The binder covered a surface of loops and short strand and helix segments on the ferredoxin subunit of bifunctional 3-phenylpropionate/cinnamic acid dioxygenase from Pseudomonadota. There, a tyrosine and a proline-leucine loop lay among several glutamates. All structures and binding outcomes were predictions, with no experimental measurements behind them.

Target sequence: MAASHLVAKTTEIAEDEAKRVTVGDQQIAIFNLDGTFYATDDVCTHAYASLSEGYIEDGCVECPLHAGLFDIKTGKAKGVPVVEDIKTFPVRVEGEDIYVEV

Starting sequence of the 84-residue minibinder: GNPYEGYLTSEEQARVVEELRRKFEGLVRELGLEGDEEVRRAKREVERLLREWQRARTDAEEREAYLALYRALKRAINLVRKKR

Predicted structure:
Amino acid sequence: MAASHLVAKTTEIAEDEAKRVTVGDQQIAIFNLDGTFYATDDVCTHAYASLSEGYIEDGCVECPLHAGLFDIKTGKAKGVPVVEDIKTFPVRVEGEDIYVEV
Amino acid sequence: GNPYEGYLTSEEQARVVEELRRKFEGLVRELGLEGDEEVRRAKREVERLLREWQRARTDAEEREAYLALYRALKRAINLVRKKR
């Protein structure tokens, strides 16, 4: 069963920004989209890039390494170059506390 | 195997950099922020990192410089967006 982990405060992540957090051996990117928080794997499929460092626009994040776009809410890969979808994780916010189920 | 499979070529990097630079400069112009001190500072940092990226001599140096430039452009765009 997935467990809920406190990973960050909402005040640490501004709108249209992201933060990399670590849960166990997983690197996770936490995104703030208009005050709603989402979580994906942080490591792009080639393990050289961090999605938390990617440019964010229109609910998508760009991989800095190969310019692939991912829908942050769903993890679906979009456009070219075509890459595999990334995993997403449920997020729950209680007050200023952000929890991720892993 | 090829450790650079999926790595952006220099040409692909240039396309991404130019796209982000255009977004940054376009927003600055649209909002009339050419004289804003924070924006001018961000522009100077982007220009410094652009020169570092252009001077890279190895693939490893190019990747490092590209990522630094990419991050600076992202920060610059977000700075301008917050001033809207």

Helix 3 of the binder supplied most of the interface, helix 1 helped to surround target Tyr55, and the N-terminal loop lay against target Leu65. Each design was made from, and compared with, the best one so far, called the template.

The first design carried V16P/K74V. Val16 in helix 1 had grazed target Glu62 and Ala67, while Lys74 in helix 3 had rested against target Glu53 and Tyr55 and hydrogen-bonded to the backbone of target Ser52. The predicted binding outcome, relative to the start, was a large gain, and this design became the template. Pro16 remained marginal, Val74 kept the contact with target Tyr55, and binder Arg71 settled against target Glu53, although packing was lost between binder Leu67 and target Pro64 and between binder Tyr70 and target Tyr55. A compact nonpolar side chain may have suited the target's aromatic ring better than lysine, but neither change was tested alone.

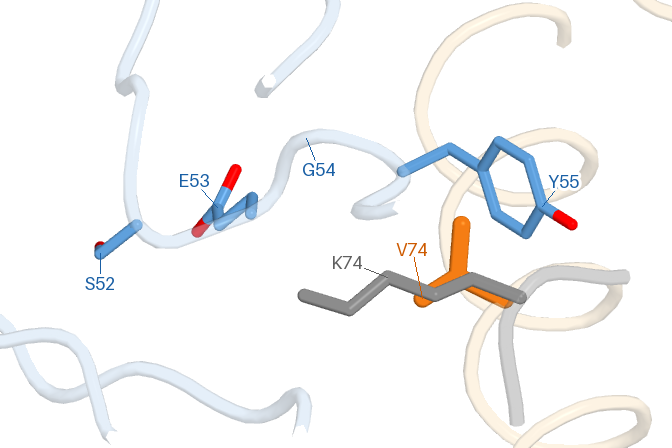
K74V is shown beside target Ser52, Glu53, Gly54 and Tyr55, with the old side chain gray, the new one orange and target residues blue. These views use one predicted model apiece and draw its polar contacts as dashes; only those that persist from model to model count as bonds in the text.

K23L/Y66F replaced Lys23 in helix 1, which lay against target Tyr55 and formed a salt bridge with target Glu57, and Tyr66 in helix 3, which hydrogen-bonded to the backbone of target Pro64. Once these changes were made, the modelled interaction was severely undermined. No reliable bound structure emerged. Both replacements removed a polar group that engaged the target, and either loss could have been responsible.

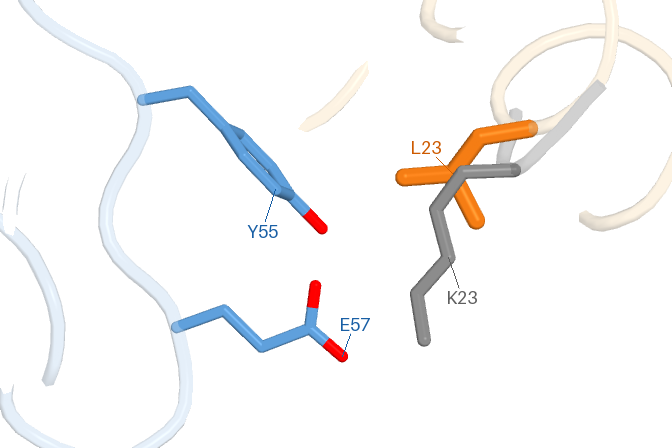
K23L is shown with target Tyr55 and Glu57.

Y70Q/R71M altered the middle of helix 3. Tyr70 had fitted against target Gly54, Glu62 and Pro64, with hydrogen bonds to target Glu62 and the backbone of target Tyr55, and Arg71 had formed a salt bridge with target Glu53. With these changes, recognition of the target was expected to deteriorate sharply. The binder could not be placed with confidence, plausibly because glutamine lacked the broad ring and methionine the positive charge.

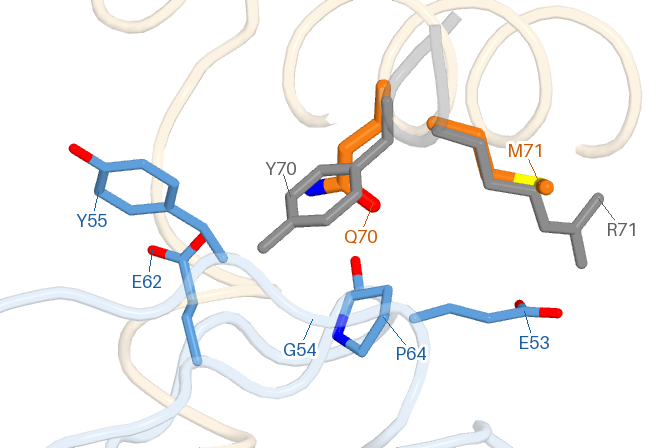
Y70Q/R71M is overlaid on the template's pose near target Glu53, Gly54, Tyr55, Glu62 and Pro64.

Y7F/L8V was evaluated in the N-terminal loop, where both original residues touched target Leu65. Leu8 also shared a backbone hydrogen bond with it and contacted target His66. This design was predicted to bind about as strongly as the template, which was retained. Val8 made only faint contact, but Phe7 stayed against target Leu65 and binder Tyr66 joined it, perhaps compensating for the shorter side chain.

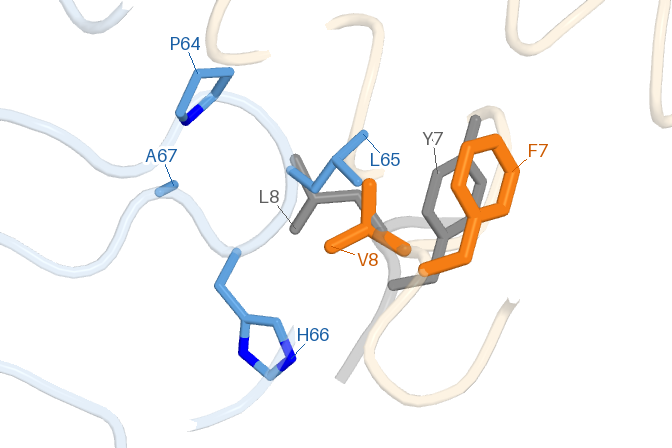
Y7F/L8V is shown along target Pro64, Leu65, His66 and Ala67.

V74T/R81N changed two helix 3 residues that lay against target Tyr55, of which Arg81 also hydrogen-bonded to that tyrosine and to the backbone of target Ile56. Against the template, the computed outcome was a large loss, and the binding geometry was uncertain. Asparagine was probably too short to reach both partners of the arginine, while threonine made a nonpolar contact more polar.

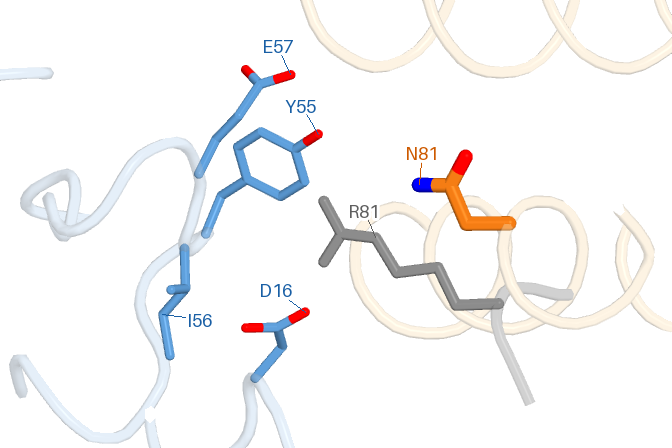
R81N is shown with target Asp16, Tyr55, Ile56 and Glu57.

E5Y/N78S involved Glu5 in the binder's loop, which skimmed target His46 and Ala47, and Asn78 in helix 3, which rested on target Glu17. After these changes, the predicted interaction was essentially preserved, and the template stayed. Tyr5 lay against target His46 and Ser78 hydrogen-bonded to target Glu17, but these peripheral contacts brought no evident net benefit.

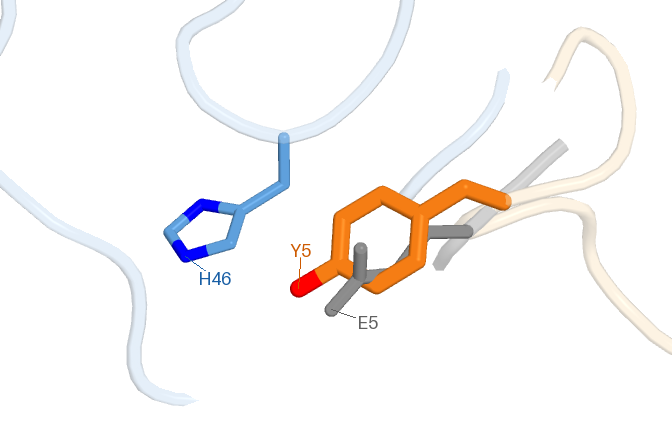
E5Y is shown next to target His46.

Y7F/Y70K replaced the loop tyrosine touching target Leu65 and the helix 3 tyrosine seated among target Gly54, Glu62 and Pro64. With this pair, recognition was predicted to deteriorate greatly, and no dependable complex was obtained. Because Y7F had been tolerated alongside L8V, Y70K was the likelier cause. A positive charge near the target's glutamates apparently could not stand in for the ring and its hydroxyl.

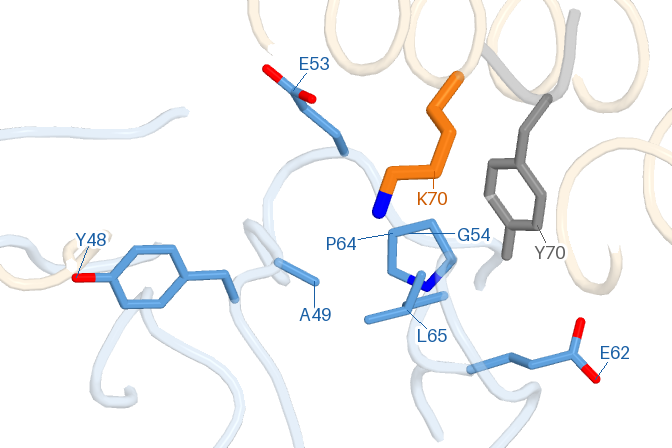
Y70K is shown among target Glu53, Gly54, Glu62, Pro64 and Leu65.

Y70L/R71Y was evaluated next, exchanging the tyrosine that hydrogen-bonded to target Tyr55 and Glu62 and the arginine paired with target Glu53. This design was expected to bind far more weakly than the template. Its contacts could not be established, but leucine offered no side-chain hydrogen bond and tyrosine no salt bridge, suggesting that bulk alone was insufficient here.

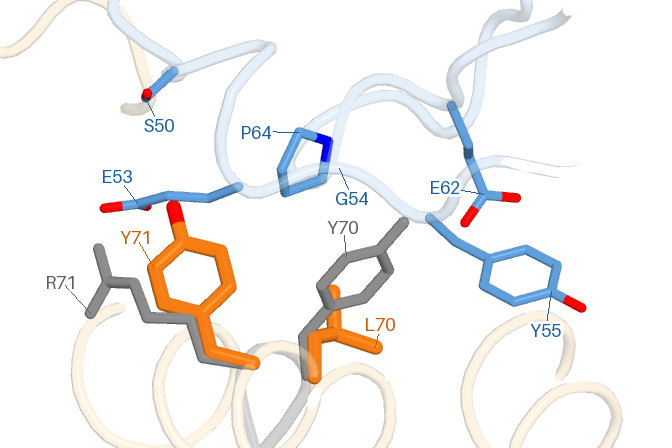
Y70L/R71Y is overlaid on the template's pose beside target Ser50, Glu53, Tyr55, Glu62 and Pro64.

V74F/R81I acted on the valine touching target Tyr55 and the arginine hydrogen-bonded to target Tyr55 and Ile56. The predicted outcome was a large loss relative to the template, with no well-defined binding mode. Phenylalanine may have crowded the space that valine filled, and isoleucine could not supply the arginine's hydrogen bonds.

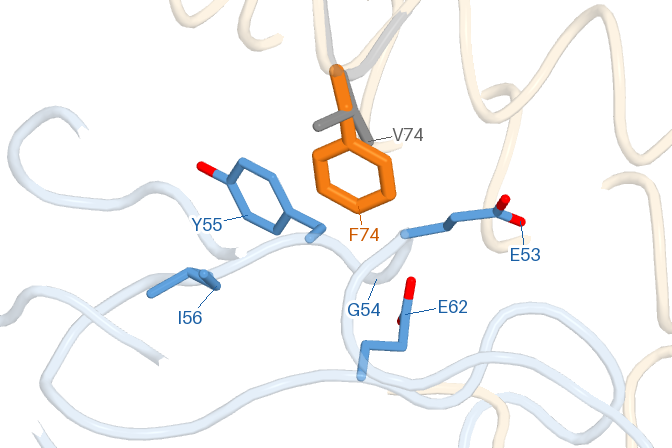
V74F is overlaid on the template's pose near target Glu53, Gly54, Tyr55, Ile56 and Glu62.

Y66F/V74A changed the tyrosine bonded to the backbone of target Pro64 and the valine against target Tyr55. Once both were replaced, the modelled interaction was strongly undermined, and the binder's position was unresolved. Alanine may have covered too little of the target's ring, although Y66F, shared with an earlier weak design, could also have accounted for the result.

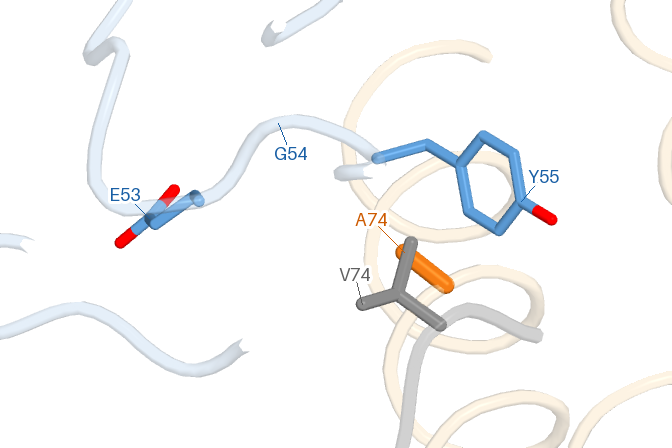
V74A is shown with target Glu53, Gly54 and Tyr55.

R15K/Y70L combined a change at Arg15 in helix 1, which only brushed target Ala67, with one at Tyr70, which spanned target Gly54, Glu62 and Pro64. With these changes, computed recognition deteriorated steeply, leaving no trustworthy arrangement of the two proteins. Since R15K was conservative and peripheral, loss of the tyrosine was the more plausible explanation.

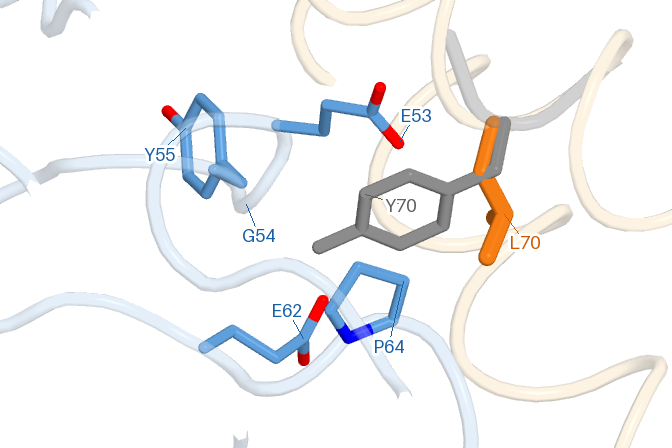
Y70L is overlaid on the template's pose among target Glu53, Gly54, Tyr55, Glu62 and Pro64.

L20F/L67R was evaluated at two leucines, Leu20 of helix 1 against target Tyr55 and Leu67 of helix 3 against target Leu65. This design was predicted to bind much more weakly than the template. Phe20 still touched target Tyr55, while Arg67 formed a salt bridge with target Glu53 but approached the like charge of target Arg20. Binder Arg71 lost its own bridge to target Glu53, and binder Tyr70 its packing against target Glu62. The new arginine may thus have disturbed the central contacts, which a new bridge from binder Arg81 to target Asp16 apparently did not offset.

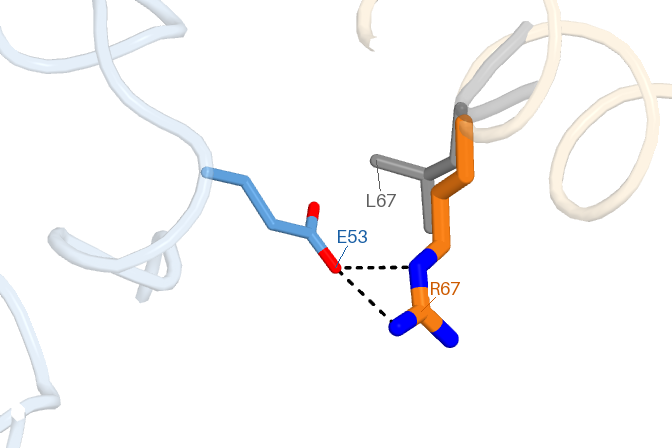
L67R is shown near target Glu53, with the template overlaid on the new pose.

P3K/R63M replaced Pro3 in the loop, which had no consistent target contact, and Arg63 in helix 3, which just reached target Leu65. The predicted binding outcome was a wash, so the template was kept. Lys3 found no stable partner, and Met63 lay against target Leu65, a chemically reasonable pairing that yielded no clear advantage in this design.

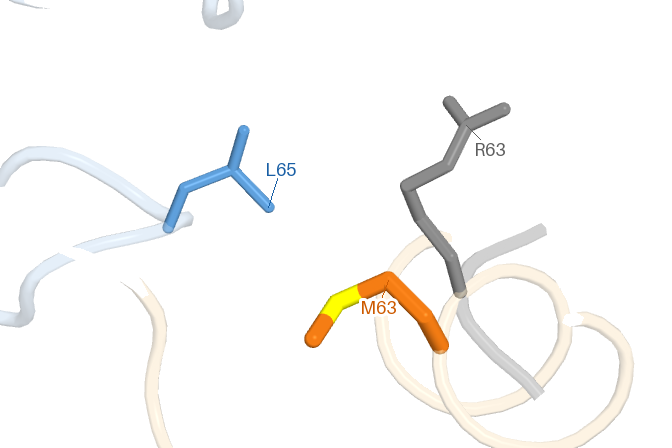
R63M is shown beside target Leu65.

Y7V/V74Y exchanged residue types between the loop position touching target Leu65 and the helix 3 position touching target Tyr55. Once the exchange was made, the predicted interaction was badly undermined, and no convincing complex formed in the model. Tyrosine, like phenylalanine, may have been too large at position 74, though reduced coverage of target Leu65 could have contributed.

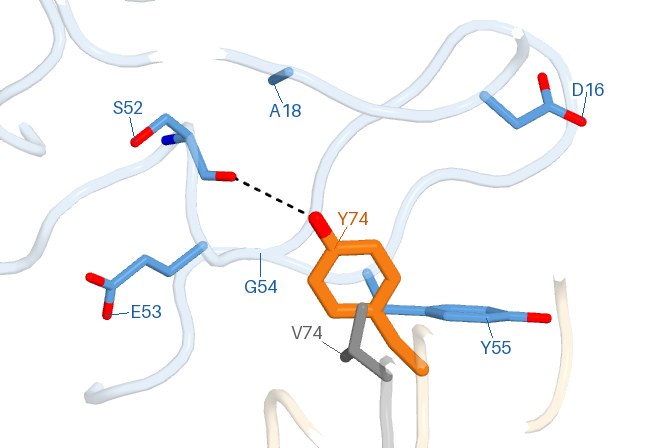
V74Y is shown with target Asp16, Ala18, Ser52, Glu53, Gly54 and Tyr55.

P16V/K82R restored valine in helix 1, where Pro16 grazed target Glu62, and replaced Lys82 at the end of helix 3, which formed a salt bridge with target Glu17. With these changes, recognition was expected to improve, and the design became the template. Arg82 kept the bridge, Val16 lightly touched target Glu62 and Ala67, and binder Val74 gained contact with target Gly54. Binder Leu8 lost its packing against target Leu65, and binder Tyr66 its hydrogen bond to target Pro64. Removing a proline may have eased the helix, or arginine may have engaged the carboxylate better, but the two effects were not separated.

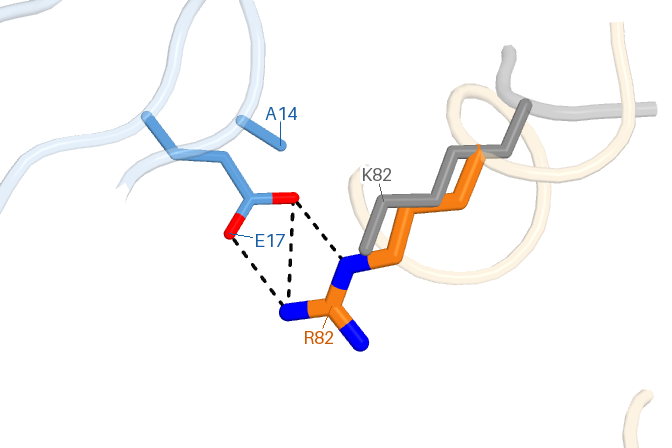
K82R is shown with target Ala14 and Glu17.

P3W/E5N was evaluated on this template, in which Pro3 had no lasting target contact and Glu5 skimmed target His46 and Ala47. The design was computed to bind about as strongly as the template and was not carried forward. Trp3 lay against target His46, which Asn5 scarcely reached. As with E5Y, covering this histidine appeared to add little.

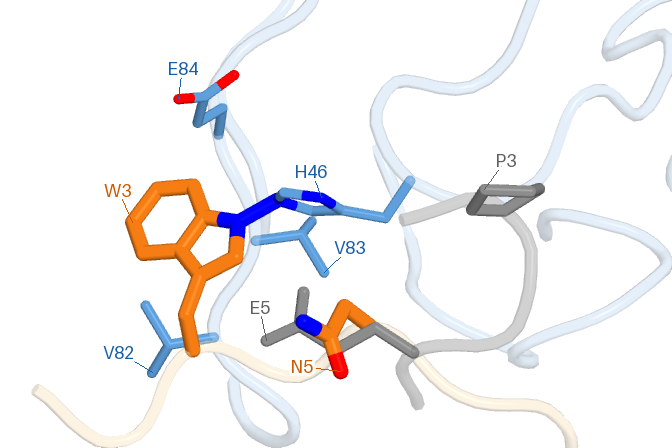
P3W/E5N is shown near target His46, Val82, Val83 and Glu84, with the template overlaid on the new pose.

N2T/Y70V changed Asn2 in the loop, in glancing contact with target His46, and Tyr70, still hydrogen-bonded to target Glu62 and the backbone of target Tyr55. Compared with the template, the predicted outcome was a large loss, and the binder had no reliable placement. Valine probably lacked both the reach and the hydroxyl needed at position 70, consistent with every other replacement there.

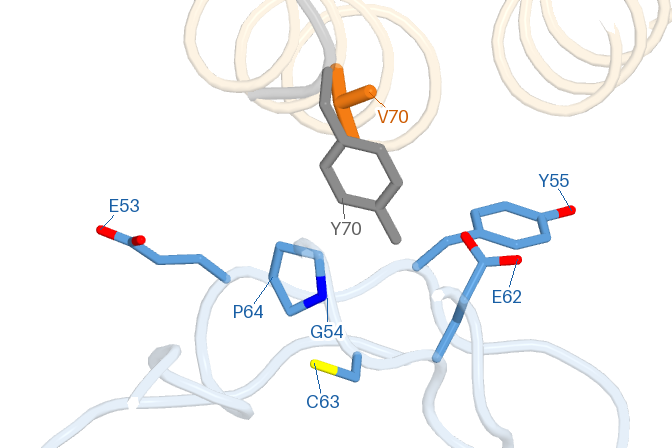
Y70V is overlaid on the template's pose beside target Gly54, Tyr55, Glu62, Cys63 and Pro64.

The best design overall was the one produced by P16V/K82R. It differed from the start only by K74V/K82R, had a confidently modelled interface and was predicted to bind far better, so Pro16 was not needed for the overall gain.

Final sequence: GNPYEGYLTSEEQARVVEELRRKFEGLVRELGLEGDEEVRRAKREVERLLREWQRARTDAEEREAYLALYRALVRAINLVRRKR

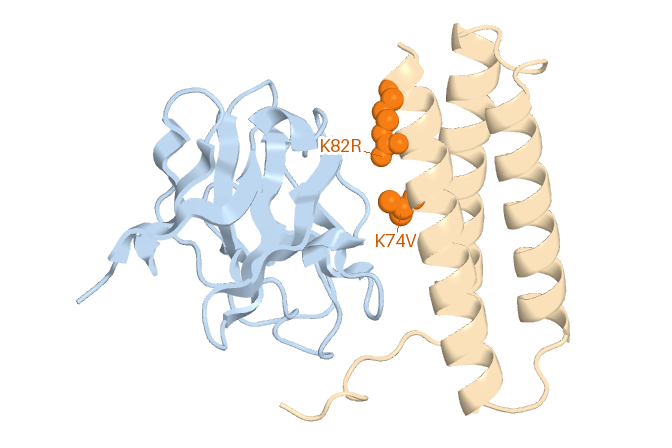
The final complex is shown with the target pale blue, the binder pale orange and the K74V/K82R side chains as orange spheres.

Taken together, the predictions favored a binder anchored by Tyr70, with its ring against target Gly54, Glu62 and Pro64 and its hydrogen bonds intact. Around target Tyr55 they favored a compact valine at binder position 74, alongside nonpolar Leu20 and Ile77. Long basic binder side chains bordered this core: Lys23, Arg71 and Arg82 paired with target Glu57, Glu53 and Glu17, respectively, and Arg81 hydrogen-bonded to target Tyr55 and Ile56. Target Leu65 was covered by an aromatic residue at binder position 7 and leucine at 67, while extra contact with target His46 offered little.

Although all changes came in pairs, which limited attribution, the predictions disfavored designs that replaced binder Tyr70, removed the charge at 23, 71 or 81, carried Y66F or L20F/L67R, or put alanine, threonine or an aromatic residue at position 74.